# A minibinder against a bacterial flavodoxin-like domain-containing protein

Target sequence: MRILIAFYSRTGFTKKACLELAQKLGADTEEIVDTTSRKGAIGWLYAGRDAIRKISTTIGPLQKDPAAYDLVVLGTPVWAWTLTPAIRAYLEQNKGKIKQAAFLCTMGGSGDDGAFRGMEKLLGQKPLATLALKTKQVAGNQYAGEIDEFTAGIQRN

Starting binder sequence: MSKSEELIEYFKEVIRKMKNMNRDDLEDFVEQSEEKGPEILSSDLDEEVKKIYREVVRKARRKLR

Predicted structure:
């Protein structure tokens, strides 16, 4: 099975979890670049607005073609109880190329349900598995068991 | 819609979602808001936007108590 992990990360927690998952799965990775600045306090305000108002963004050029993979894992932090604008743009551009998908998110305390529903709606298919990790779990390296369960869920399908 | 109107609508949605926000998310929101507040309030954003920003933060802080 060829697996791609396509993820967006602003502060590095989603990236850390996705890179560890890639090692476990033997997956390729694509870090999606949001070309809209999300820096500073003003960037933080507009990031929340864009997420909750479902505004797409422009993403950087992709190096990996999702059509070449059997499974695409989408990784996003939760912003405003939903997925990020970068992952929205990725799904809008590539949903027809994704054969099967799984979802991973990182969150402060909740919002995984909203993020996963939003991703499923954009994709138009159910994910094989989902994983929600709290940012504190990722920072403390306290998520190996969750990664193992997620990997097993992917392999059962 | 103007950028100010879009931000005002965003903050109204934050107030609505705050009713059911769990404590960890609320704590994170207050922490981020207080850290970023000086830059936001000293910016060239409309005073109406700054006013609702202050109200959102105040409501979040009260709910944490």

All structures and binding outcomes here are computer predictions, not measurements.

## Helix 1 and the loop that follows it

The first design made the change Y10->F in binder helix 1, where the tyrosine lay against target G48, R49 and I52. With the starting binder as reference, predicted affinity was maintained. Phenylalanine met the same residues, suggesting that the ring did the work and the hydroxyl added little. The reference kept Y10.

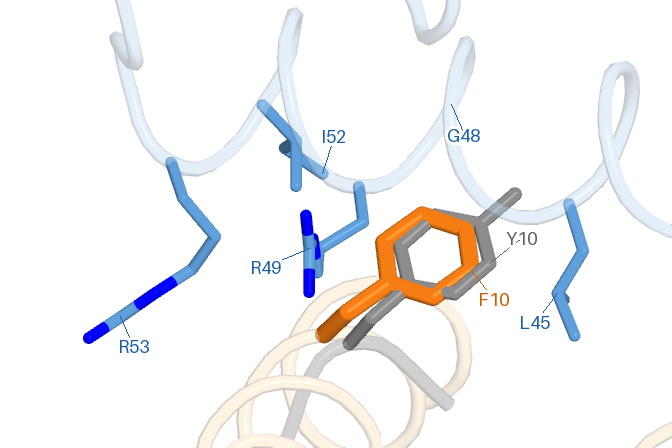
Close-up of Y10->F near target G48, R49 and I52, with the old side chain gray, the new one orange and target residues blue. Here and below, any dashes link polar atoms that lie close in one sampled model; the text counts only contacts that most of the models share.

K17->R/M21->F changed a helix 1 residue and a loop residue, both resting on target W81. With this pair, the modelled association seemed to improve. Both new side chains stayed on W81, while binder D24 and E27 gained salt bridges to target K136 and binder D28 reached target G108. A flat guanidinium group and an aromatic ring may both suit a tryptophan, though their contributions could not be separated. This design became the reference.

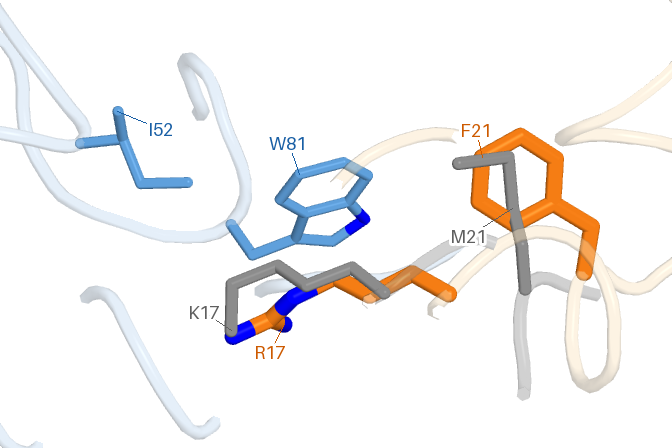
Close-up of K17->R/M21->F with target I52 and W81.

## Helix 2 and the start of helix 1

Q32->I replaced a helix 2 glutamine that leaned on target W44. It would seem that the change left predicted affinity lower. Isoleucine still touched W44, so the contacts did not explain the loss; a longer, flexible side chain with a polar tip may fit better here. Q32 was kept.

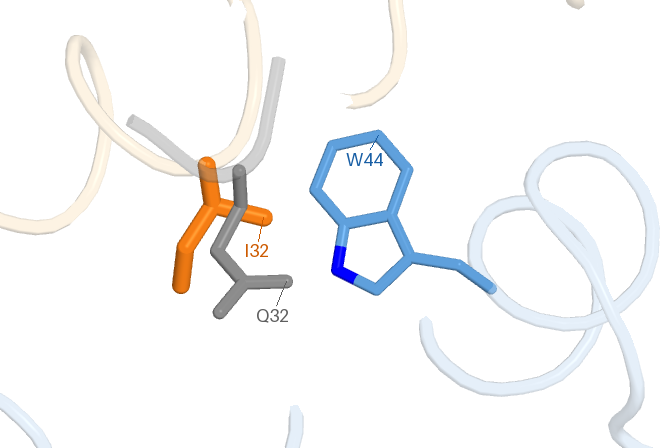
Close-up of Q32->I with target W44.

In L7->R/D24->S, the helix 1 leucine had packed against target L45, Y46 and R49, and the helix 2 aspartate had formed salt bridges with target K134 and K136. Predicted affinity decreased sharply relative to the reference. No reliable bound arrangement emerged. Placing a positive charge by R49 and removing the partner of the lysines were both plausible causes. Neither change was kept.

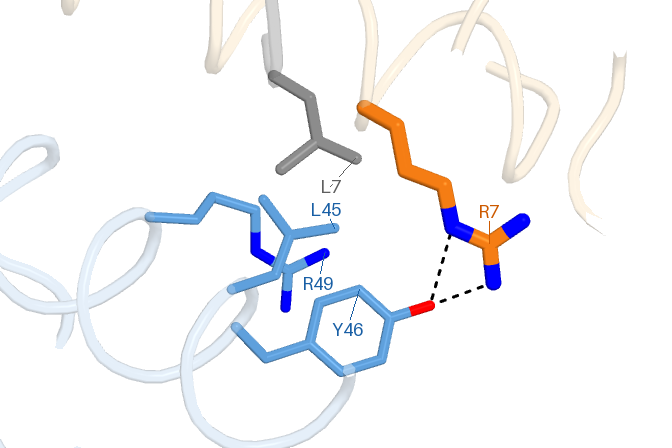
Close-up of L7->R with target L45, Y46 and R49.

K36->N replaced a helix 2 lysine that touched target A41 and W44 and sat near the like charge of target R10. With it, the computed association appeared to strengthen. Asparagine kept the A41 and W44 contacts, probably while relieving repulsion from R10. Binder Q32 gained a hydrogen bond to W44, binder Y53 settled against that ring, and binder E6 reached target R53. This became the reference.

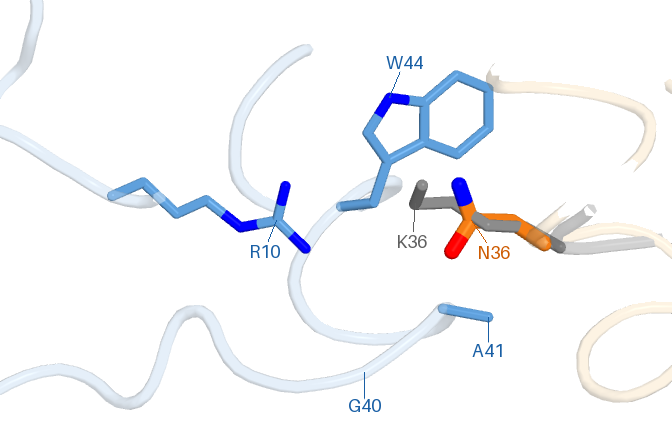
Close-up of K36->N with target R10, A41 and W44.

K3->W changed a helix 1 lysine that only grazed target Y46 and R49. It appeared to leave predicted affinity far lower. Tryptophan packed against both residues, and binder N36 gained a hydrogen bond to the backbone of target A41. These added contacts did not account for the decline, and K3 stayed.

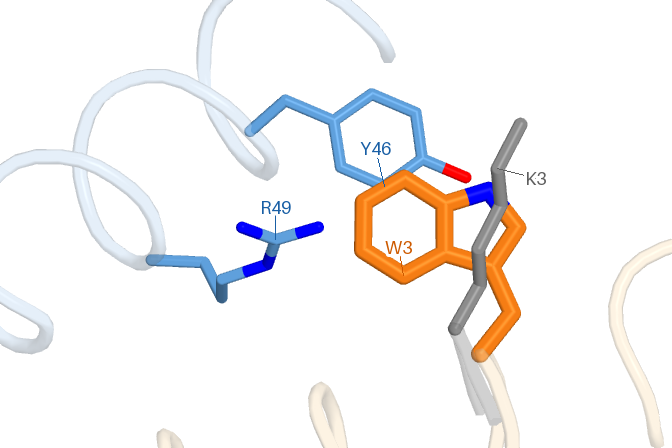
Close-up of K3->W with target Y46 and R49.

R17->K/I40->D altered the binder arginine on target W81 and a helix 2 isoleucine lying against target A41 and W44. Predicted affinity fell far below that of the reference. Lysine still met W81, but aspartate found no stable partner, and binder N36 and E39 lost contacts with A41. A charge on this nonpolar patch was a likely cause, although the lysine may have contributed. The pair was dropped.

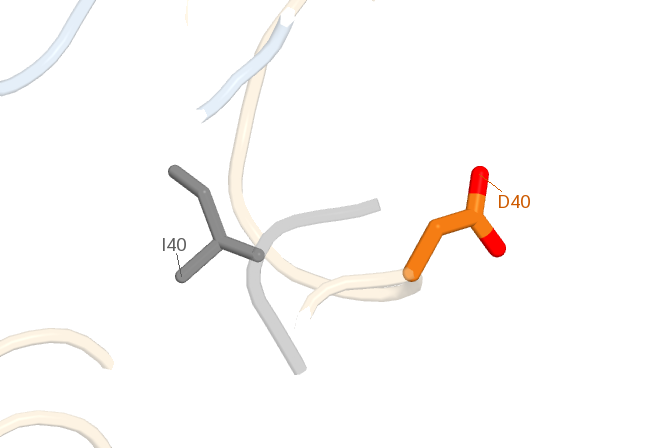
Close-up of R17->K/I40->D at binder position 40, with the earlier binder laid onto the new pose.

Q32->K replaced the glutamine that now both packed against and hydrogen-bonded to target W44. With this change, the modelled association seemed to hold. Lysine kept the packing without the hydrogen bond, so that bond looked dispensable. Unlike isoleucine, lysine shares glutamine's flexible stem and polar end, which may explain its tolerance. The reference retained Q32.

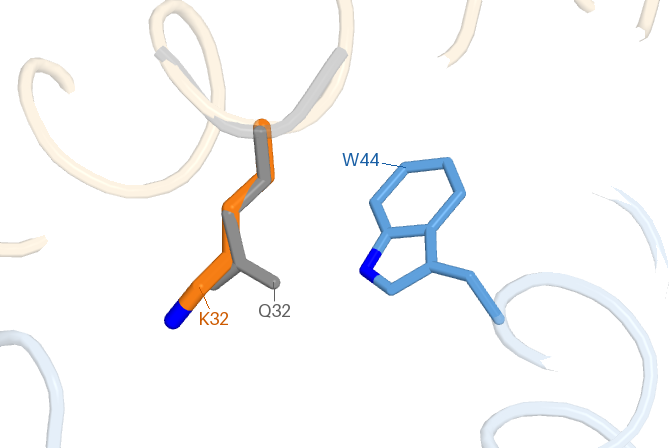
Close-up of Q32->K with target W44.

E6->K/L45->V changed a helix 1 glutamate that formed salt bridges with target R49 and R53, and a binder loop leucine that touched target I42. It would seem that the pair left predicted affinity much lower. Lysine remained against the arginines, now with a like charge near R53, while valine left I42 and only brushed the target's own L45. Repulsion and lost packing could each have mattered. Neither change was carried forward.

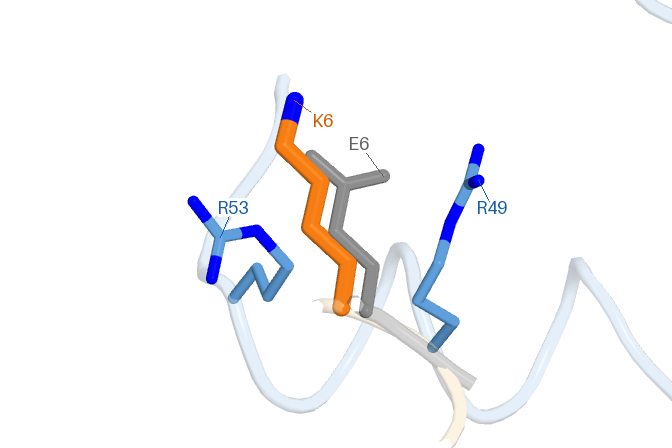
Close-up of E6->K with target R49 and R53.

## Binder positions around target L45

F11->L replaced a helix 1 phenylalanine that rested on target L45. Relative to the reference, predicted affinity increased. Leucine made only marginal contact with L45, so direct packing did not explain the gain. The smaller hydrophobic side chain may have let the surrounding residues sit more comfortably. This design became the reference.

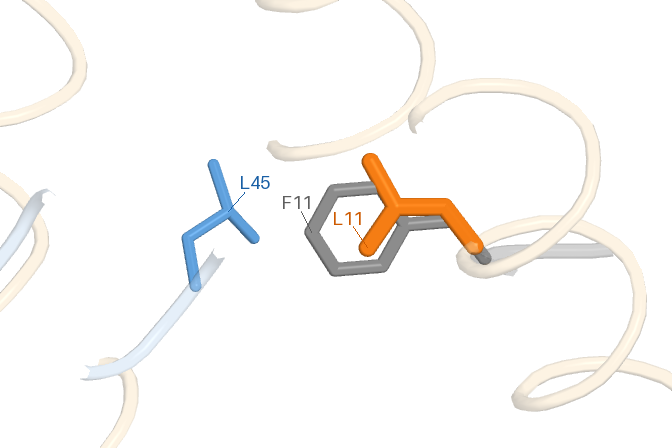
Close-up of F11->L with target L45.

L7->A/R17->K changed the binder leucine against target L45, Y46 and R49, along with the arginine on target W81. The modelled association seemed to deteriorate markedly. Alanine barely reached R49, while lysine remained on W81. Binder Y10 and L11 picked up packing with target L45, and binder I40 lost it. Shortening L7 probably left a gap, though its effect was not isolated. The reference stood.

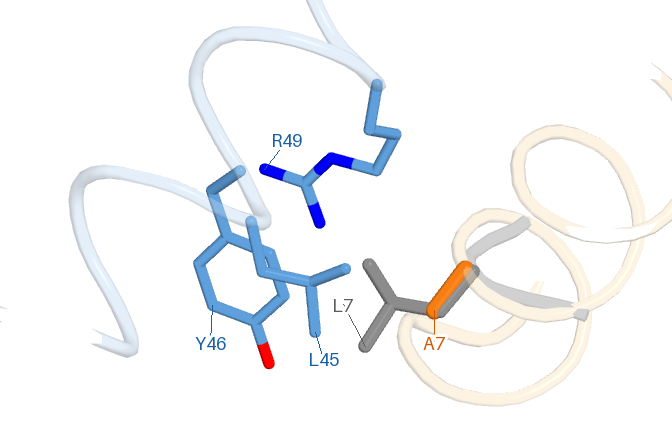
Close-up of L7->A with target L45, Y46 and R49.

L7->A/Y10->F combined the same leucine substitution with a change to the binder ring on target G48, R49 and I52. This appeared to leave predicted affinity far lower. Alanine touched only target L45, and phenylalanine extended its contacts to target W44, L45 and A80. Binder N36 lost W44, and binder I40 lost target L45. Since Y10->F alone had been neutral in the starting binder, L7->A was the likelier cause. Both changes were discarded.

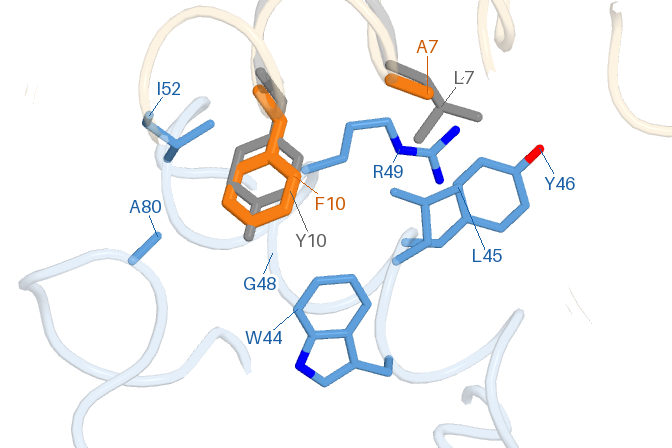
Close-up of L7->A/Y10->F with target W44, L45, Y46, G48, R49, I52 and A80.

I40->N replaced the helix 2 isoleucine that now covered target A41, W44 and L45. Predicted affinity decreased steeply against the reference. Asparagine scarcely touched A41, binder E39 lost its backbone hydrogen bond and packing there, and binder Q32 lost its hydrogen bond to W44. As a lone change, this suggested that position 40 needed a hydrophobic side chain, consistent with the earlier aspartate design. I40 was kept.

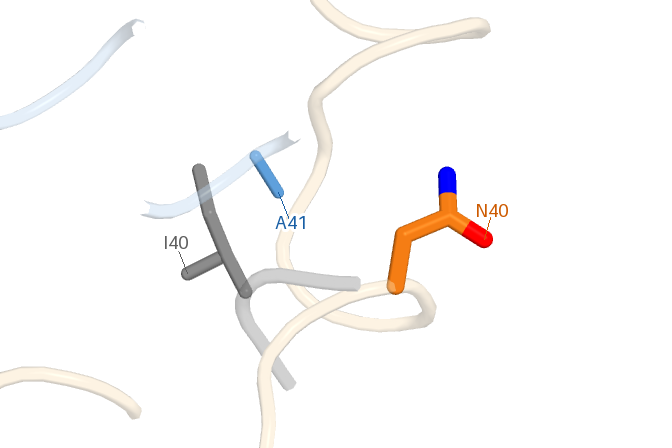
Close-up of I40->N with target A41, the earlier binder laid onto the new pose.

## Contacts with the target's loops and basic residues

D28->N removed the charge from a helix 2 aspartate next to target G108. The computed association seemed to hold. Asparagine, similar in size, sat against G108 too, implying that the contact did not depend on charge. The reference kept D28.

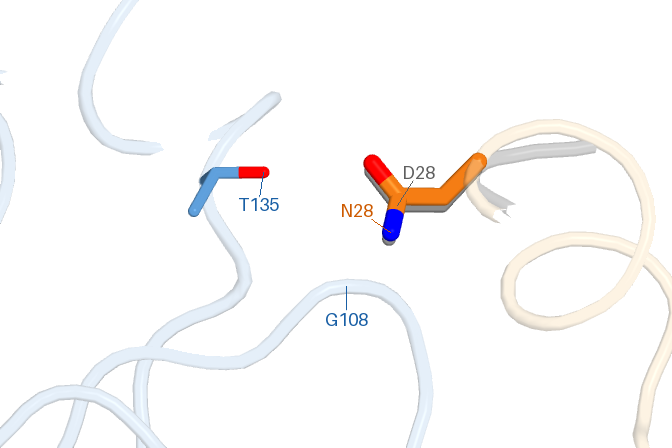
Close-up of D28->N with target G108 and T135.

Y10->H/D25->M changed the binder tyrosine on target G48, R49 and I52, and a helix 2 aspartate hydrogen-bonded to the backbone of target G109 and S110 and to the serine side chain. It would seem that predicted affinity ended up much lower. Histidine no longer reached I52, and methionine lay against target W81 and S110 without the hydrogen bonds. Binder E6 also lost its salt bridge to target R53. Either the smaller ring or the lost anchor on the loop could have been responsible, and the pair was dropped.

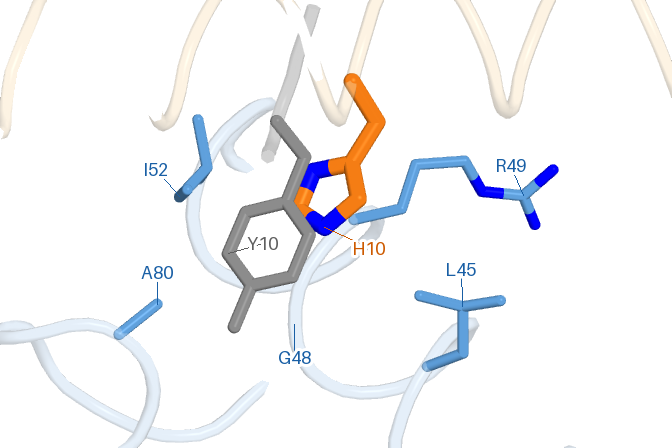
Close-up of Y10->H with target G48, R49 and I52.

L7->D/F21->L altered the binder leucine against target L45, Y46 and R49, and the loop phenylalanine on target W81. Predicted affinity decreased greatly relative to the reference. Aspartate hydrogen-bonded to Y46 and formed a salt bridge with R49, but left target L45, while binder E6 lost its own bridge to R49. The new leucine stayed on W81, though binder V14 lost that contact. Polar bonds may have been a poor trade for hydrophobic packing, but the smaller residue at 21 could share the blame. The reference was unchanged.

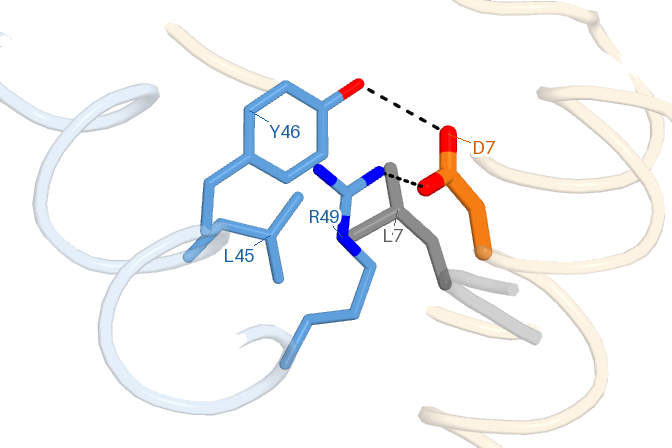
Close-up of L7->D with target L45, Y46 and R49.

E6->Q neutralized the binder glutamate paired with target R49 and R53. With this change, the modelled association appeared steady. Glutamine lay against both arginines and hydrogen-bonded to R49, suggesting that a neutral polar contact could stand in for the salt bridges. E6 stayed in the reference.

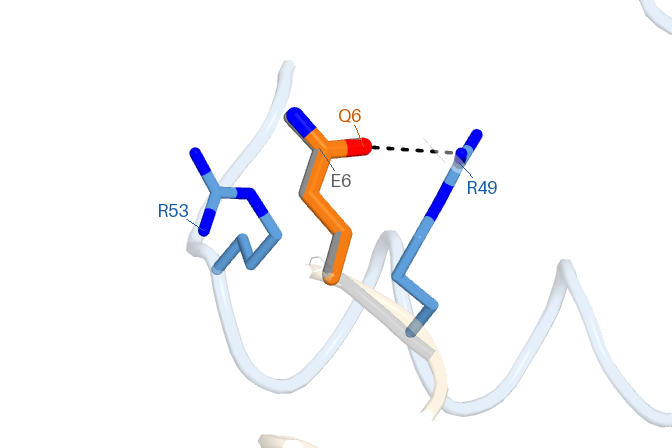
Close-up of E6->Q with target R49 and R53.

E13->Q changed a helix 1 glutamate resting on target I52. It seemed to leave predicted affinity where it was. Glutamine made the same contact, probably through the hydrocarbon stem that both side chains share. E13 was retained.

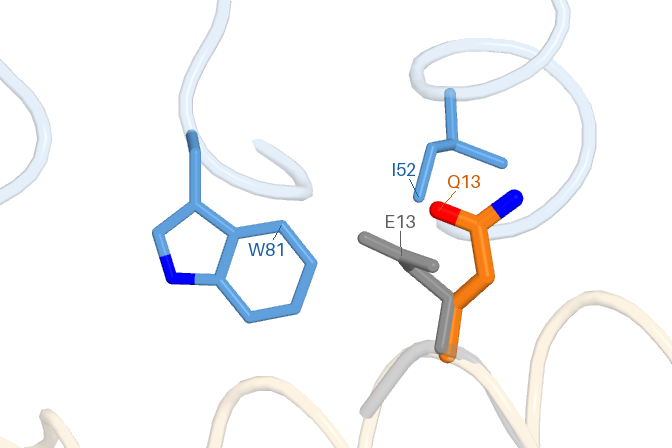
Close-up of E13->Q with target I52 and W81.

L11->K/E27->G replaced the binder leucine just within reach of target L45 and a helix 2 glutamate salt-bridged to target K136. Predicted affinity dropped far below the reference. No bound pose could be assigned with confidence. Lysine put a charge in a hydrophobic position, while glycine removed the salt bridge and may have loosened the helix; either could have been the cause. Neither was kept.

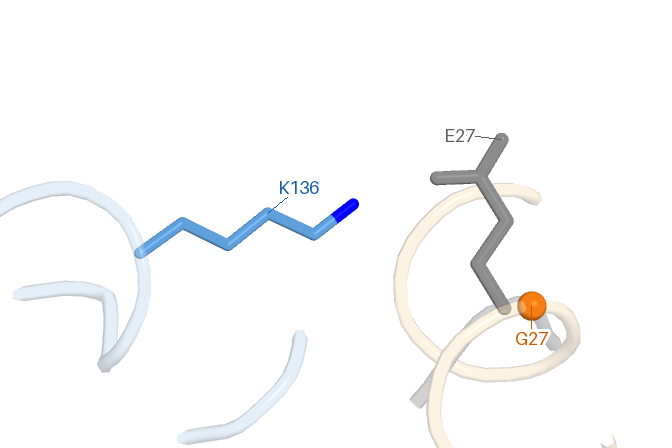
Close-up of E27->G with target K136, the variant laid onto the earlier design's pose.

## The overall interface

The best design carried F11->L/K17->R/M21->F/K36->N. It was predicted to bind far better than the starting binder, with a confidently modelled interface.

Final binder sequence: MSKSEELIEYLKEVIRRMKNFNRDDLEDFVEQSEENGPEILSSDLDEEVKKIYREVVRKARRKLR

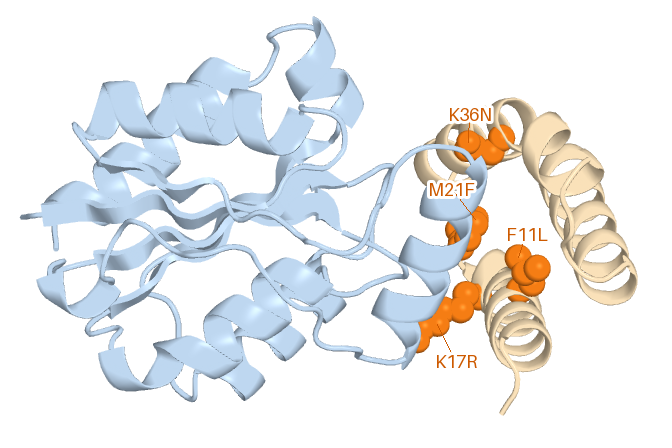
The whole final complex, with the target pale blue, the binder pale orange and side chains that differ from the start as orange spheres.

The predictions favored hydrophobic cover of the target helix running from A41 to I52. Binder I40, against target A41, W44 and L45, had the clearest support. Binder L7 also looked important, since every design replacing it fared much worse, though each carried a second change. Position 10 accepted tyrosine or phenylalanine, and position 11 preferred leucine to phenylalanine. At target W81, binder R17 and F21 were favored as a pair.

Around this patch, the predictions favored acidic or neutral polar side chains facing the target's positive charges: glutamate or glutamine at binder position 6, and asparagine over lysine at 36. Binder D24 and E27 paired with target lysines, and D25 held the target's G109 and S110 loop, though none was tested alone. Binder positions 13 and 28 did not need their charge, and 32 accepted glutamine or lysine. The predictions argued against polar residues at 40, isoleucine at 32 and tryptophan at 3, and, less directly, against shrinking or charging L7 or placing positive charge beside target R49 and R53.